# Minibinder variants against a Streptomyces very short patch repair endonuclease

Target, the very short patch repair endonuclease from Streptomyces: MSRIRGRDTAPEVKVRRELHRRGLRYRVNFKPVPTLKRTVDIAFTRQRVAVLIDGCFWHGCPEHFRPAKGERREFWAAKVAENQRRDQDSTRAFTSAGWIVLRFWEHADPVEVADQIEDEVIRRSVSRRSPSERPCR

Starting binder: GEEELEEILKIYREAMRRRNEMIRELYERYGEKLGYEIDEFQKVLGRIMIKVSLEPTIEELKEFLDVIDEIREEALKVFEENR

The predicted pose of the binder on its target:
Amino acid sequence: MSRIRGRDTAPEVKVRRELHRRGLRYRVNFKPVPTLKRTVDIAFTRQRVAVLIDGCFWHGCPEHFRPAKGERREFWAAKVAENQRRDQDSTRAFTSAGWIVLRFWEHADPVEVADQIEDEVIRRSVSRRSPSERPCR
Amino acid sequence: GEEELEEILKIYREAMRRRNEMIRELYERYGEKLGYEIDEFQKVLGRIMIKVSLEPTIEELKEFLDVIDEIREEALKVFEENR
């Protein structure tokens, strides 16, 4: 039995529900760069919008991160720093491949997160409308 | 151009703001009893907003803001009748 049942009540699930109620269609746990073994929580493949919801503990959230004391402090600080470096590296890889990357903390309000996602998705959808994409008459 | 696109997005953001205020208001007043119905209503409204965004003109989006206000008035009436 996995103690990580957070996927059913996880912050990303709350964001996905909000997006679904708005009629937005997306993929979950998608790999924006096929040659990179890194997934994003939510992806809009037509618009190339990638979304990550970062856990406060593992990614060093300023509001909720509680560093351990003593010997374990150095161990956990190194783990958080490694995660932050990986976040930067994967974001660069995604953007180099033409993706807009949106990152949110898991404590962020799902409605506000969904607003920012919707805004970017609509922006990318409207800006892609060129004369070559219209039927010729 | 870019000026038209930014105006379209500005008006769409206002529509999003009004939708969010309407849904928040419905949950505050009726959410304990009618939460499922509010969720279903939001999905319908969401599909409408997406359809409006497919081929938007500035005039159509401005008119849609008035439509949102009319939808809110009707929704409040319907949910009150079923509270």
């Amino acid at each position: 039995m996995s103690r990580i049942r957070g996927r059913d009540t996880a912050p990303e699930v709350k964001v996905r529900r909000e997006l679904h109620r708005r009629g937005l269609r997306y993929r979950v746990n998608f790999k924006p760069v096929p040659t990179l073994k890194r997934t994003v929580d939510i992806a809009f493949t037509r618009q190339r919008v990638a979304v990550l919801i970062d856990g406060c503990f593992w990614h060093g959230c300023p509001e909720h991160f509680r560093p351990a004391k003593g010997e374990r402090r150095e161990f956990w600080a190194a783990k958080v720093a490694e995660n932050q470096r990986r976040d930067q590296d994967s974001t660069r890889a995604f953007t180099s491949a033409g993706w807009i990357v949106l990152r949110f903390w898991e404590h962020a309000d799902p409605v506000e997160v969904a607003d920012q996602i919707e805004d970017e998705v609509i922006r990318r959808s409207v800006s892609r409308r060129s004369p070559s994409e219209r039927p010729c008459r | 151009g870019e000026e038209e696109l930014e105006e379209i997005l500005k008006i769409y953001r206002e529509a999003m703001r009004r939708r969010n205020e309407m849904i928040r208001e419905l949950y505050e007043r009726y959410g304990e009893k009618l939460g499922y119905e509010i969720d279903e209503f939001q999905k319908v409204l969401g599909r409408i907003m997406i359809k409006v965004s497919l081929e938007p003109t500035i005039e159509e989006l401005k008119e849609f803001l008035d439509v949102i206000d009319e939808i809110r008035e009707e929704a409040l009436k319907v949910f009150e009748e079923n509270r």

All complexes described here were modelled, and all binding outcomes were predicted from those models rather than measured.

## The long binder helix and the target helix around Ile122

The starting binder served as the first template. Lysine in place of its Arg13, glutamate in place of Arg47 and aspartate in place of Leu54 were together predicted to weaken binding greatly. Binder Arg13 had formed a salt bridge with target Asp119, while the other two residues had only grazed the target. The variant could not be placed reliably, so its contacts offered no explanation, and the template was kept.

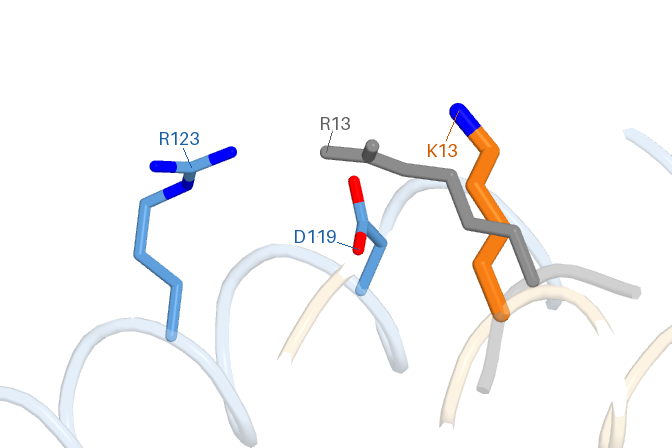
Lysine in place of binder Arg13, with the old side chain gray, the new one orange, and target Asp119 and Arg123 blue. In every panel, a dashed line is a polar contact in that particular model; the discussion ignores those that don't recur across predictions.

A variant with tyrosine in place of binder Glu6, arginine in place of Asn20 and aspartate in place of Glu55 was predicted to bind far more weakly. Glu6 had paired with target Arg123 and Asn20 had hydrogen-bonded to target Asp115, whereas Glu55 had no regular partner. Disrupting those polar links may have mattered, but no dependable complex emerged to show it.

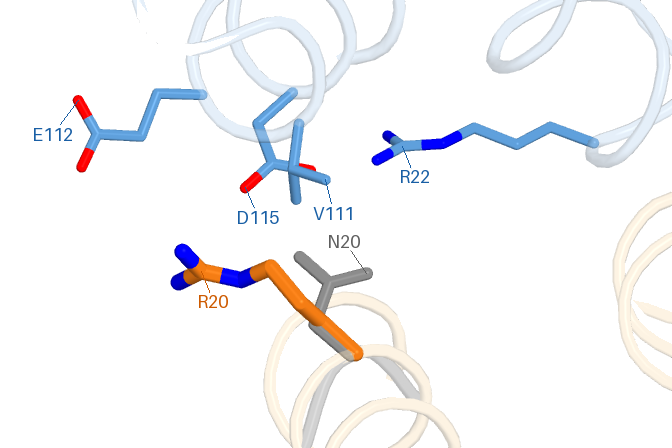
Arginine in place of binder Asn20, overlaid on the template's pose, with target Arg22, Val111, Glu112 and Asp115.

Alanine in place of binder Ser53 was predicted to strengthen binding greatly. The serine had rested against target Ile122, while the alanine only brushed target Ile122, Val126 and Arg129. Its neighbours gained contacts: binder Ile50 now reached target Ile122, and binder Leu54 met target Ser125. Removing a hydroxyl from beside a hydrophobic side chain probably let the helices fit better, and alanine also favors helix formation. This variant became the template, even though binder Arg47 now lay near the similarly charged target Arg25.

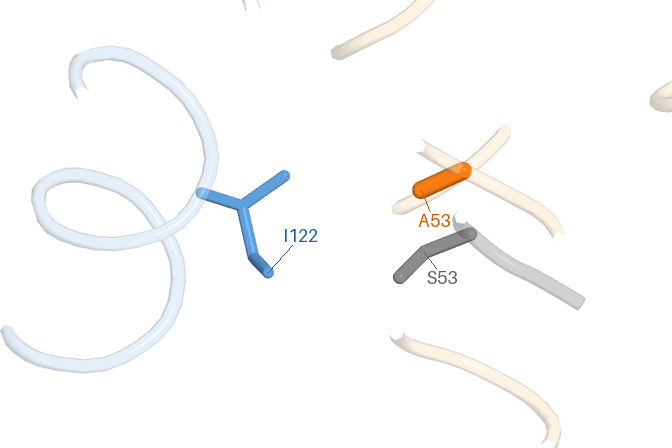
Alanine in place of binder Ser53, with target Ile122.

Isoleucine in place of binder Leu5, valine in place of Arg13 and tryptophan in place of Tyr27 were predicted to weaken binding sharply. The original residues had, respectively, leaned on target Val126, paired with target Asp119 and hydrogen-bonded to target Arg21. Valine cannot form a salt bridge, and beta-branched residues tend to suit helices less well, but without a trustworthy pose the cause stayed open.

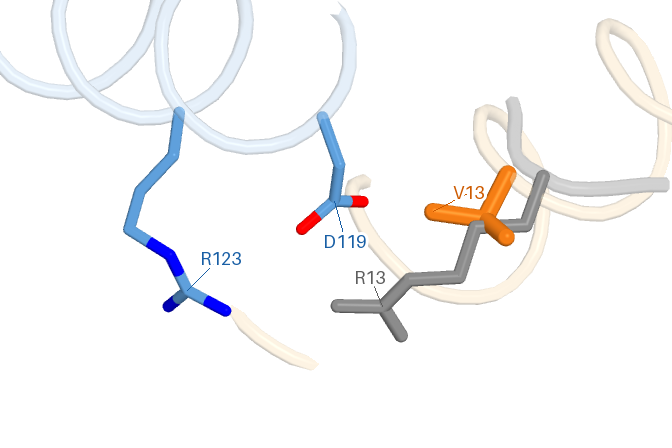
Valine in place of binder Arg13, overlaid on the template's pose, with target Asp119 and Arg123.

## Around target Arg21, Glu118 and Val126

Aspartate in place of binder Tyr27 was predicted to leave binding about the same. A salt bridge to target Arg21 replaced the hydrogen bond, and binder Gln42 and Lys43 gained hydrogen bonds to target Arg21 and His20, respectively. These polar contacts may only have repaid the cost of displacing water. The mutation was not kept.

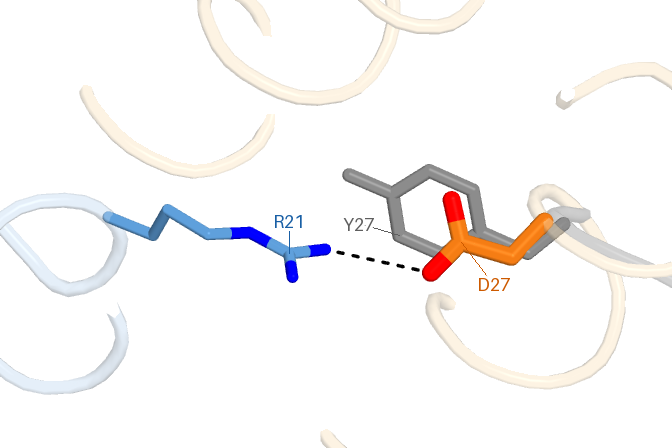
Aspartate in place of binder Tyr27, with target Arg21.

Tyrosine in place of binder Glu4, phenylalanine in place of Leu5 and valine in place of Ile50 were predicted to weaken binding greatly. The tyrosine made only glancing contact, and the phenylalanine extended from target Val126 to Ser127 and Pro131. The shorter valine, however, lost the close fit that Ile50 had against target Leu24 and Ile122, and binder Leu54 came away from target Val126. Poorer hydrophobic packing was a plausible cause, though no mutation was tested alone.

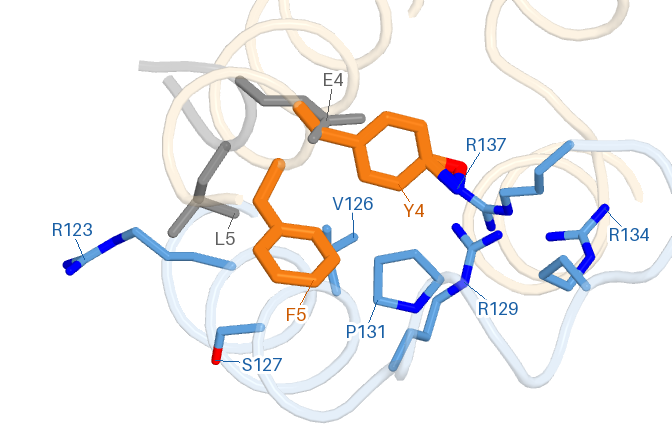
Phenylalanine in place of binder Leu5 and tyrosine in place of Glu4, with target residues including Val126, Ser127, Arg129 and Pro131.

With tyrosine in place of binder Arg19 and phenylalanine in place of Glu60, predicted binding was far weaker. Arg19 had formed a salt bridge with target Glu118, and Glu60, on the binder's second helix, another with target Arg137. Neutral aromatic residues could preserve neither, which may be why the variant found no convincing position on the target.

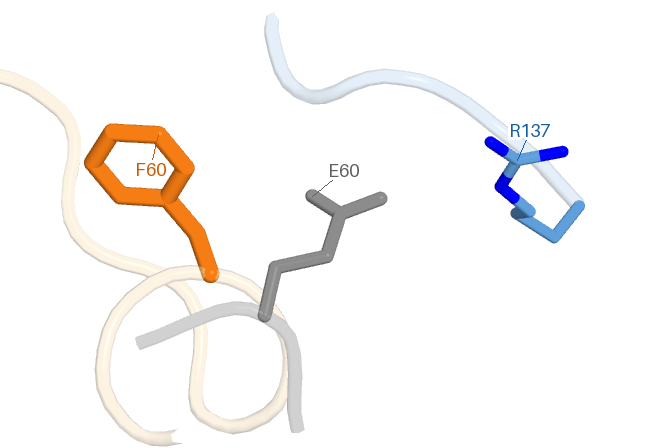
Phenylalanine in place of binder Glu60, overlaid on the template's pose, with target Arg137.

Serine in place of binder Met16 was predicted to weaken binding. Methionine had lain across target Asp115 and Glu118, whereas serine scarcely reached the latter. This single mutation suggested that even an acidic patch offers useful packing surface to a long side chain.

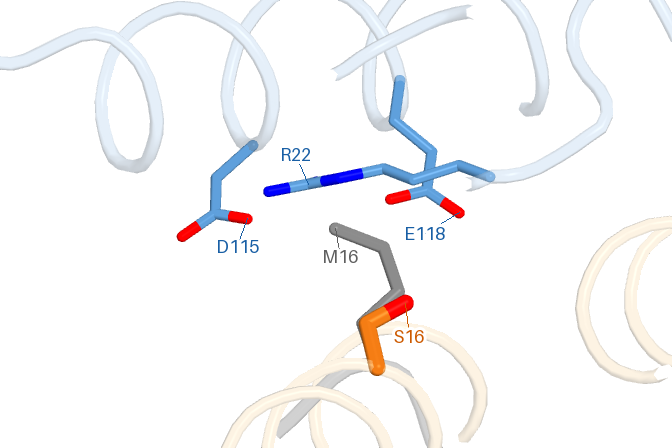
Serine in place of binder Met16, with target Arg22, Asp115 and Glu118.

Lysine in place of binder Glu6, alanine in place of Arg19 and methionine in place of Arg47 were predicted to weaken binding severely. The first two mutations removed the salt-bridge partners of target Arg123 and Glu118, and the lysine may also have repelled that arginine. Binder Arg47 had sat against target Gly23. The new complex was too uncertain to show what methionine did there.

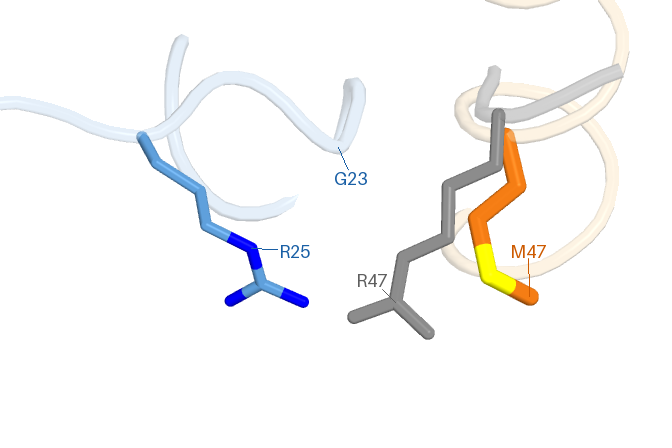
Methionine in place of binder Arg47, overlaid on the template's pose, with target Gly23 and Arg25.

## The rim and centre of the interface

Aspartate in place of binder Tyr36 was predicted to make little difference to binding. Neither side chain held a lasting contact with the target, which fitted that result. The template remained the Ala53 variant.

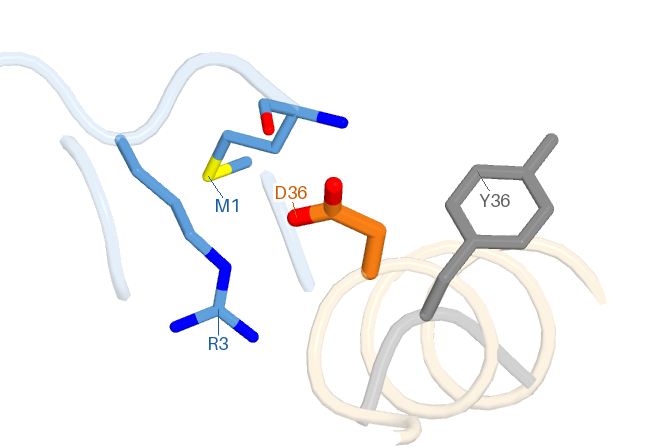
Aspartate in place of binder Tyr36, with target Met1 and Arg3.

Methionine in place of binder Leu9, aspartate in place of Tyr36 and histidine in place of Gln42 were predicted to strengthen binding. Met9 retained the leucine's contacts with target Ile122 and Arg123 and added Asp119. Binder His42 lay against target Arg22 as well as Arg21, and binder Lys43 gained a hydrogen bond to target His20. Since the aspartate alone had been neutral, the gain probably came from broader packing at position 9, position 42 or both. All three mutations entered the template.

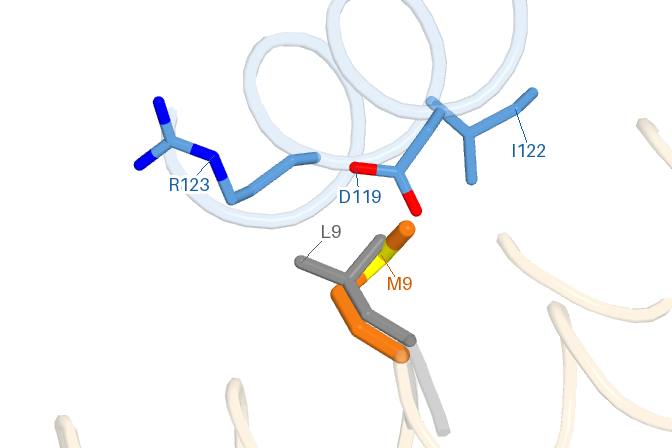
Methionine in place of binder Leu9, with target Asp119, Ile122 and Arg123.

Histidine in place of binder Asn20, combined with phenylalanine in place of Ala53, was predicted to weaken binding. The histidine lost the hydrogen bond to target Asp115 and found no stable substitute. The phenylalanine, despite its bulk, merely skimmed target Val126. Either mutation could have been responsible.

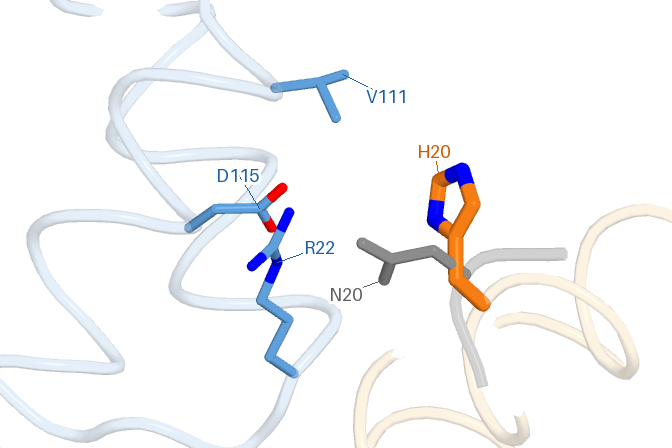
Histidine in place of binder Asn20, with target Arg22, Val111 and Asp115.

Arginine in place of binder Met16, glutamate in place of Arg19 and isoleucine in place of Leu54 were predicted to weaken binding greatly. Arg16 took over the salt bridge to target Glu118, close to the positive target Arg22, while binder Glu19 had no steady partner. Binder Ile54 kept a backbone hydrogen bond to target Arg129 but lost the leucine's packing against target Ser125 and Val126. Relocating the salt bridge apparently could not offset the combined losses.

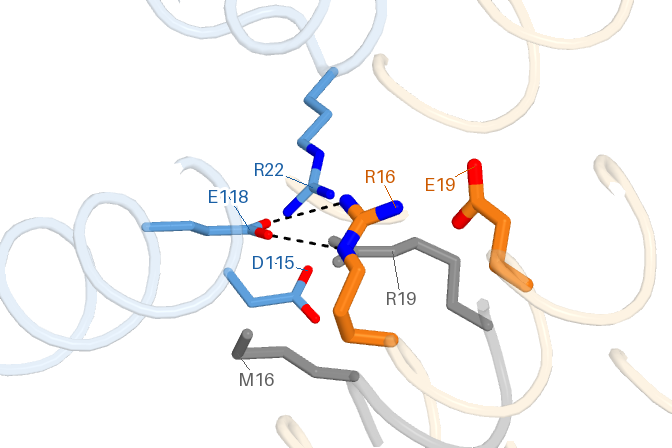
Arginine in place of binder Met16 and glutamate in place of Arg19, with target Arg22, Asp115 and Glu118.

## The target segment from Arg21 to Leu24

Arginine in place of both binder Leu5 and Ile50 was predicted to weaken binding sharply. Arg5 still touched target Val126 but no longer Arg123. Binder Arg50 stayed against target Leu24 and Ile122 and hydrogen-bonded to the backbone of target Arg22 and Gly23. The cost of placing charges against hydrophobic side chains probably outweighed those bonds.

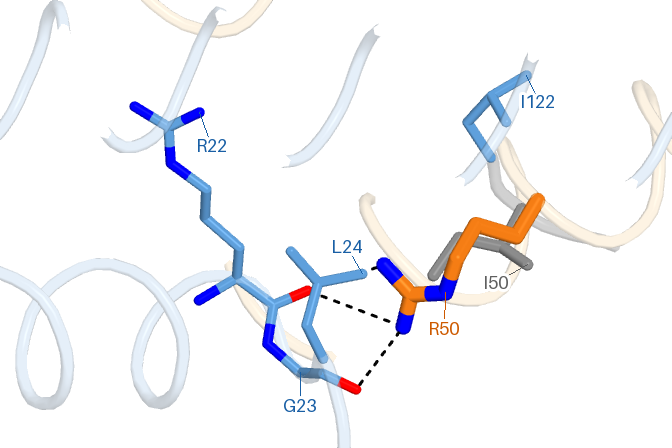
Arginine in place of binder Ile50, with target Arg22, Gly23, Leu24 and Ile122.

Histidine in place of binder Asn20 and asparagine in place of His42 were predicted to weaken binding greatly. His20 traded the hydrogen bond to target Asp115 for one to Glu118 and contact with target Arg22. Binder Asn42 bonded to the backbone of target Arg21 but gave up the ring's packing against that residue and Arg22. Binder Leu5, Met16 and Leu54 also lost some packing, suggesting a poorer fit along the helix.

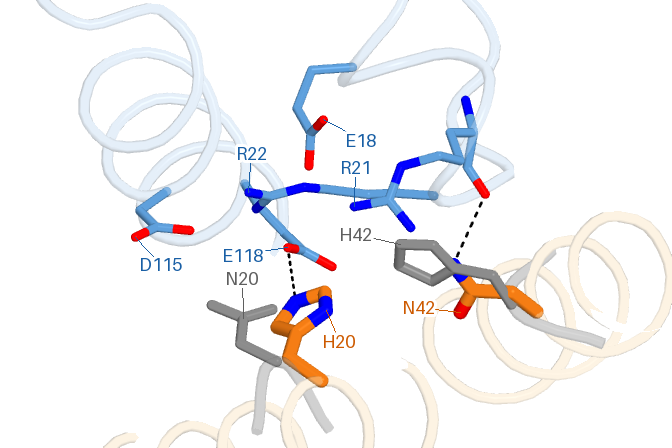
Histidine in place of binder Asn20 and asparagine in place of His42, with target Glu18, Arg21, Arg22, Asp115 and Glu118.

A variant with arginine in place of both binder Ile50 and Leu54 was predicted to bind more weakly. Arg50 again bonded to the backbone of target Arg22 and Gly23, while binder Arg54 kept the backbone hydrogen bond to target Arg129 but no longer lay against Ser125 and Val126. Charged residues again seemed poor substitutes for aliphatic ones, although their separate effects were unknown.

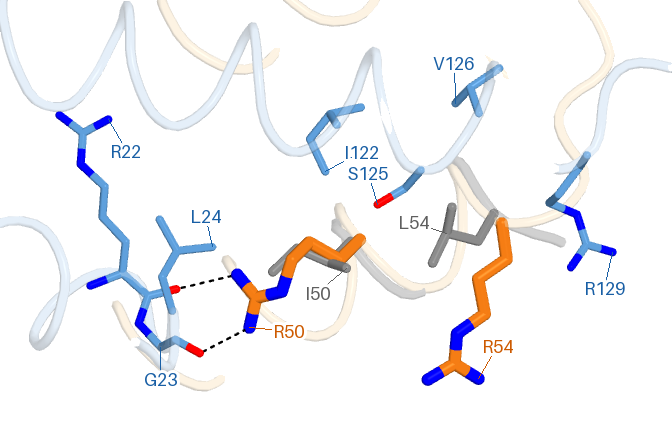
Arginine in place of binder Ile50 and Leu54, with target Arg22, Gly23, Leu24, Ile122, Ser125, Val126 and Arg129.

## The binder loop and the target's tail

Leucine in place of binder Pro56 and aspartate in place of Thr57 were predicted to strengthen binding. The original residues, in the loop between the binder's helices, had lightly touched target Arg129 and Pro135, respectively. Neither replacement made a persistent contact, so their contacts did not explain the gain. Altered loop geometry or longer-range attraction to the target's arginine-rich tail remained possibilities. Both mutations were kept.

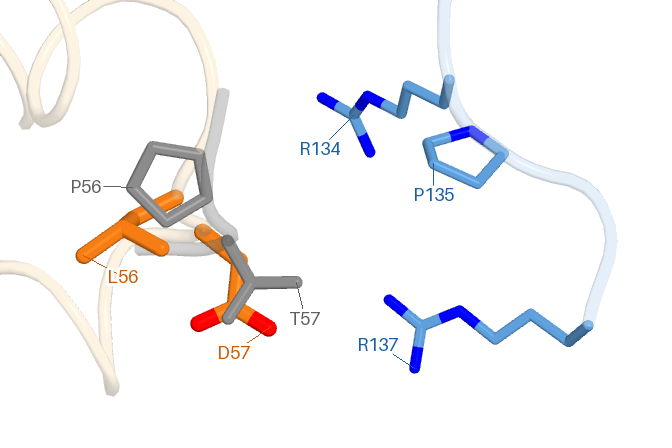
Aspartate in place of binder Thr57 and leucine in place of Pro56, with target Arg134, Pro135 and Arg137.

## The whole interface

The best design overall: GEEELEEIMKIYREAMRRRNEMIRELYERYGEKLGDEIDEFHKVLGRIMIKVALELDIEELKEFLDVIDEIREEALKVFEENR

It differed from the start in carrying Met9, Asp36, His42, Ala53, Leu56 and Asp57. It was predicted to bind far more strongly than the starting binder, with a confidently modelled interface.

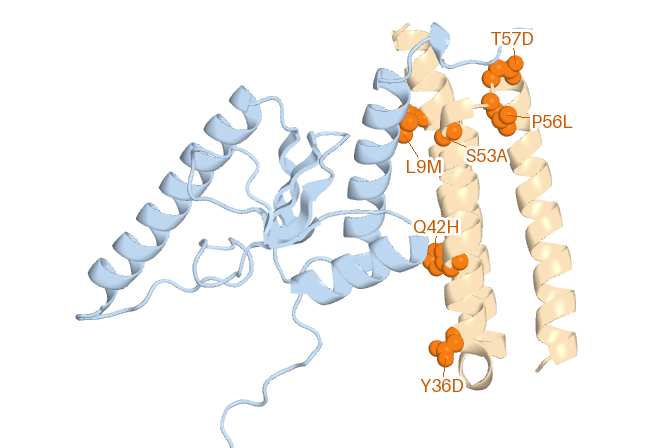
The final complex, with the target pale blue, the binder pale orange and the side chains that differ from the start as orange spheres.

The predictions favored a binder helix with a nonpolar face over target Leu24, Ile122 and Val126, supplied by binder Leu5, Ile8, Met9, Tyr12, Ile50 and Leu54. Single mutations gave the clearest support to a small alanine at position 53 and a long methionine at position 16, each preferred over serine.

Around that face, the favored design matched charges: binder Glu4, Glu6 and Asp39 paired with target Arg134, Arg123 and Arg21, and binder Arg13 and Arg19 with target Asp119 and Glu118. Binder Tyr12 and Asn20 hydrogen-bonded to target Glu118 and Asp115, and the ring of binder His42 rested on target Arg21 and Arg22. Binder positions 27 and 36 tolerated aspartate.

The predictions disfavored arginine at binder positions 5, 50 and 54, a shorter side chain at 50, and replacement of Glu6, Arg13, Arg19 or Asn20. Those cautions all came from combined mutations, so they were less certain for any one position.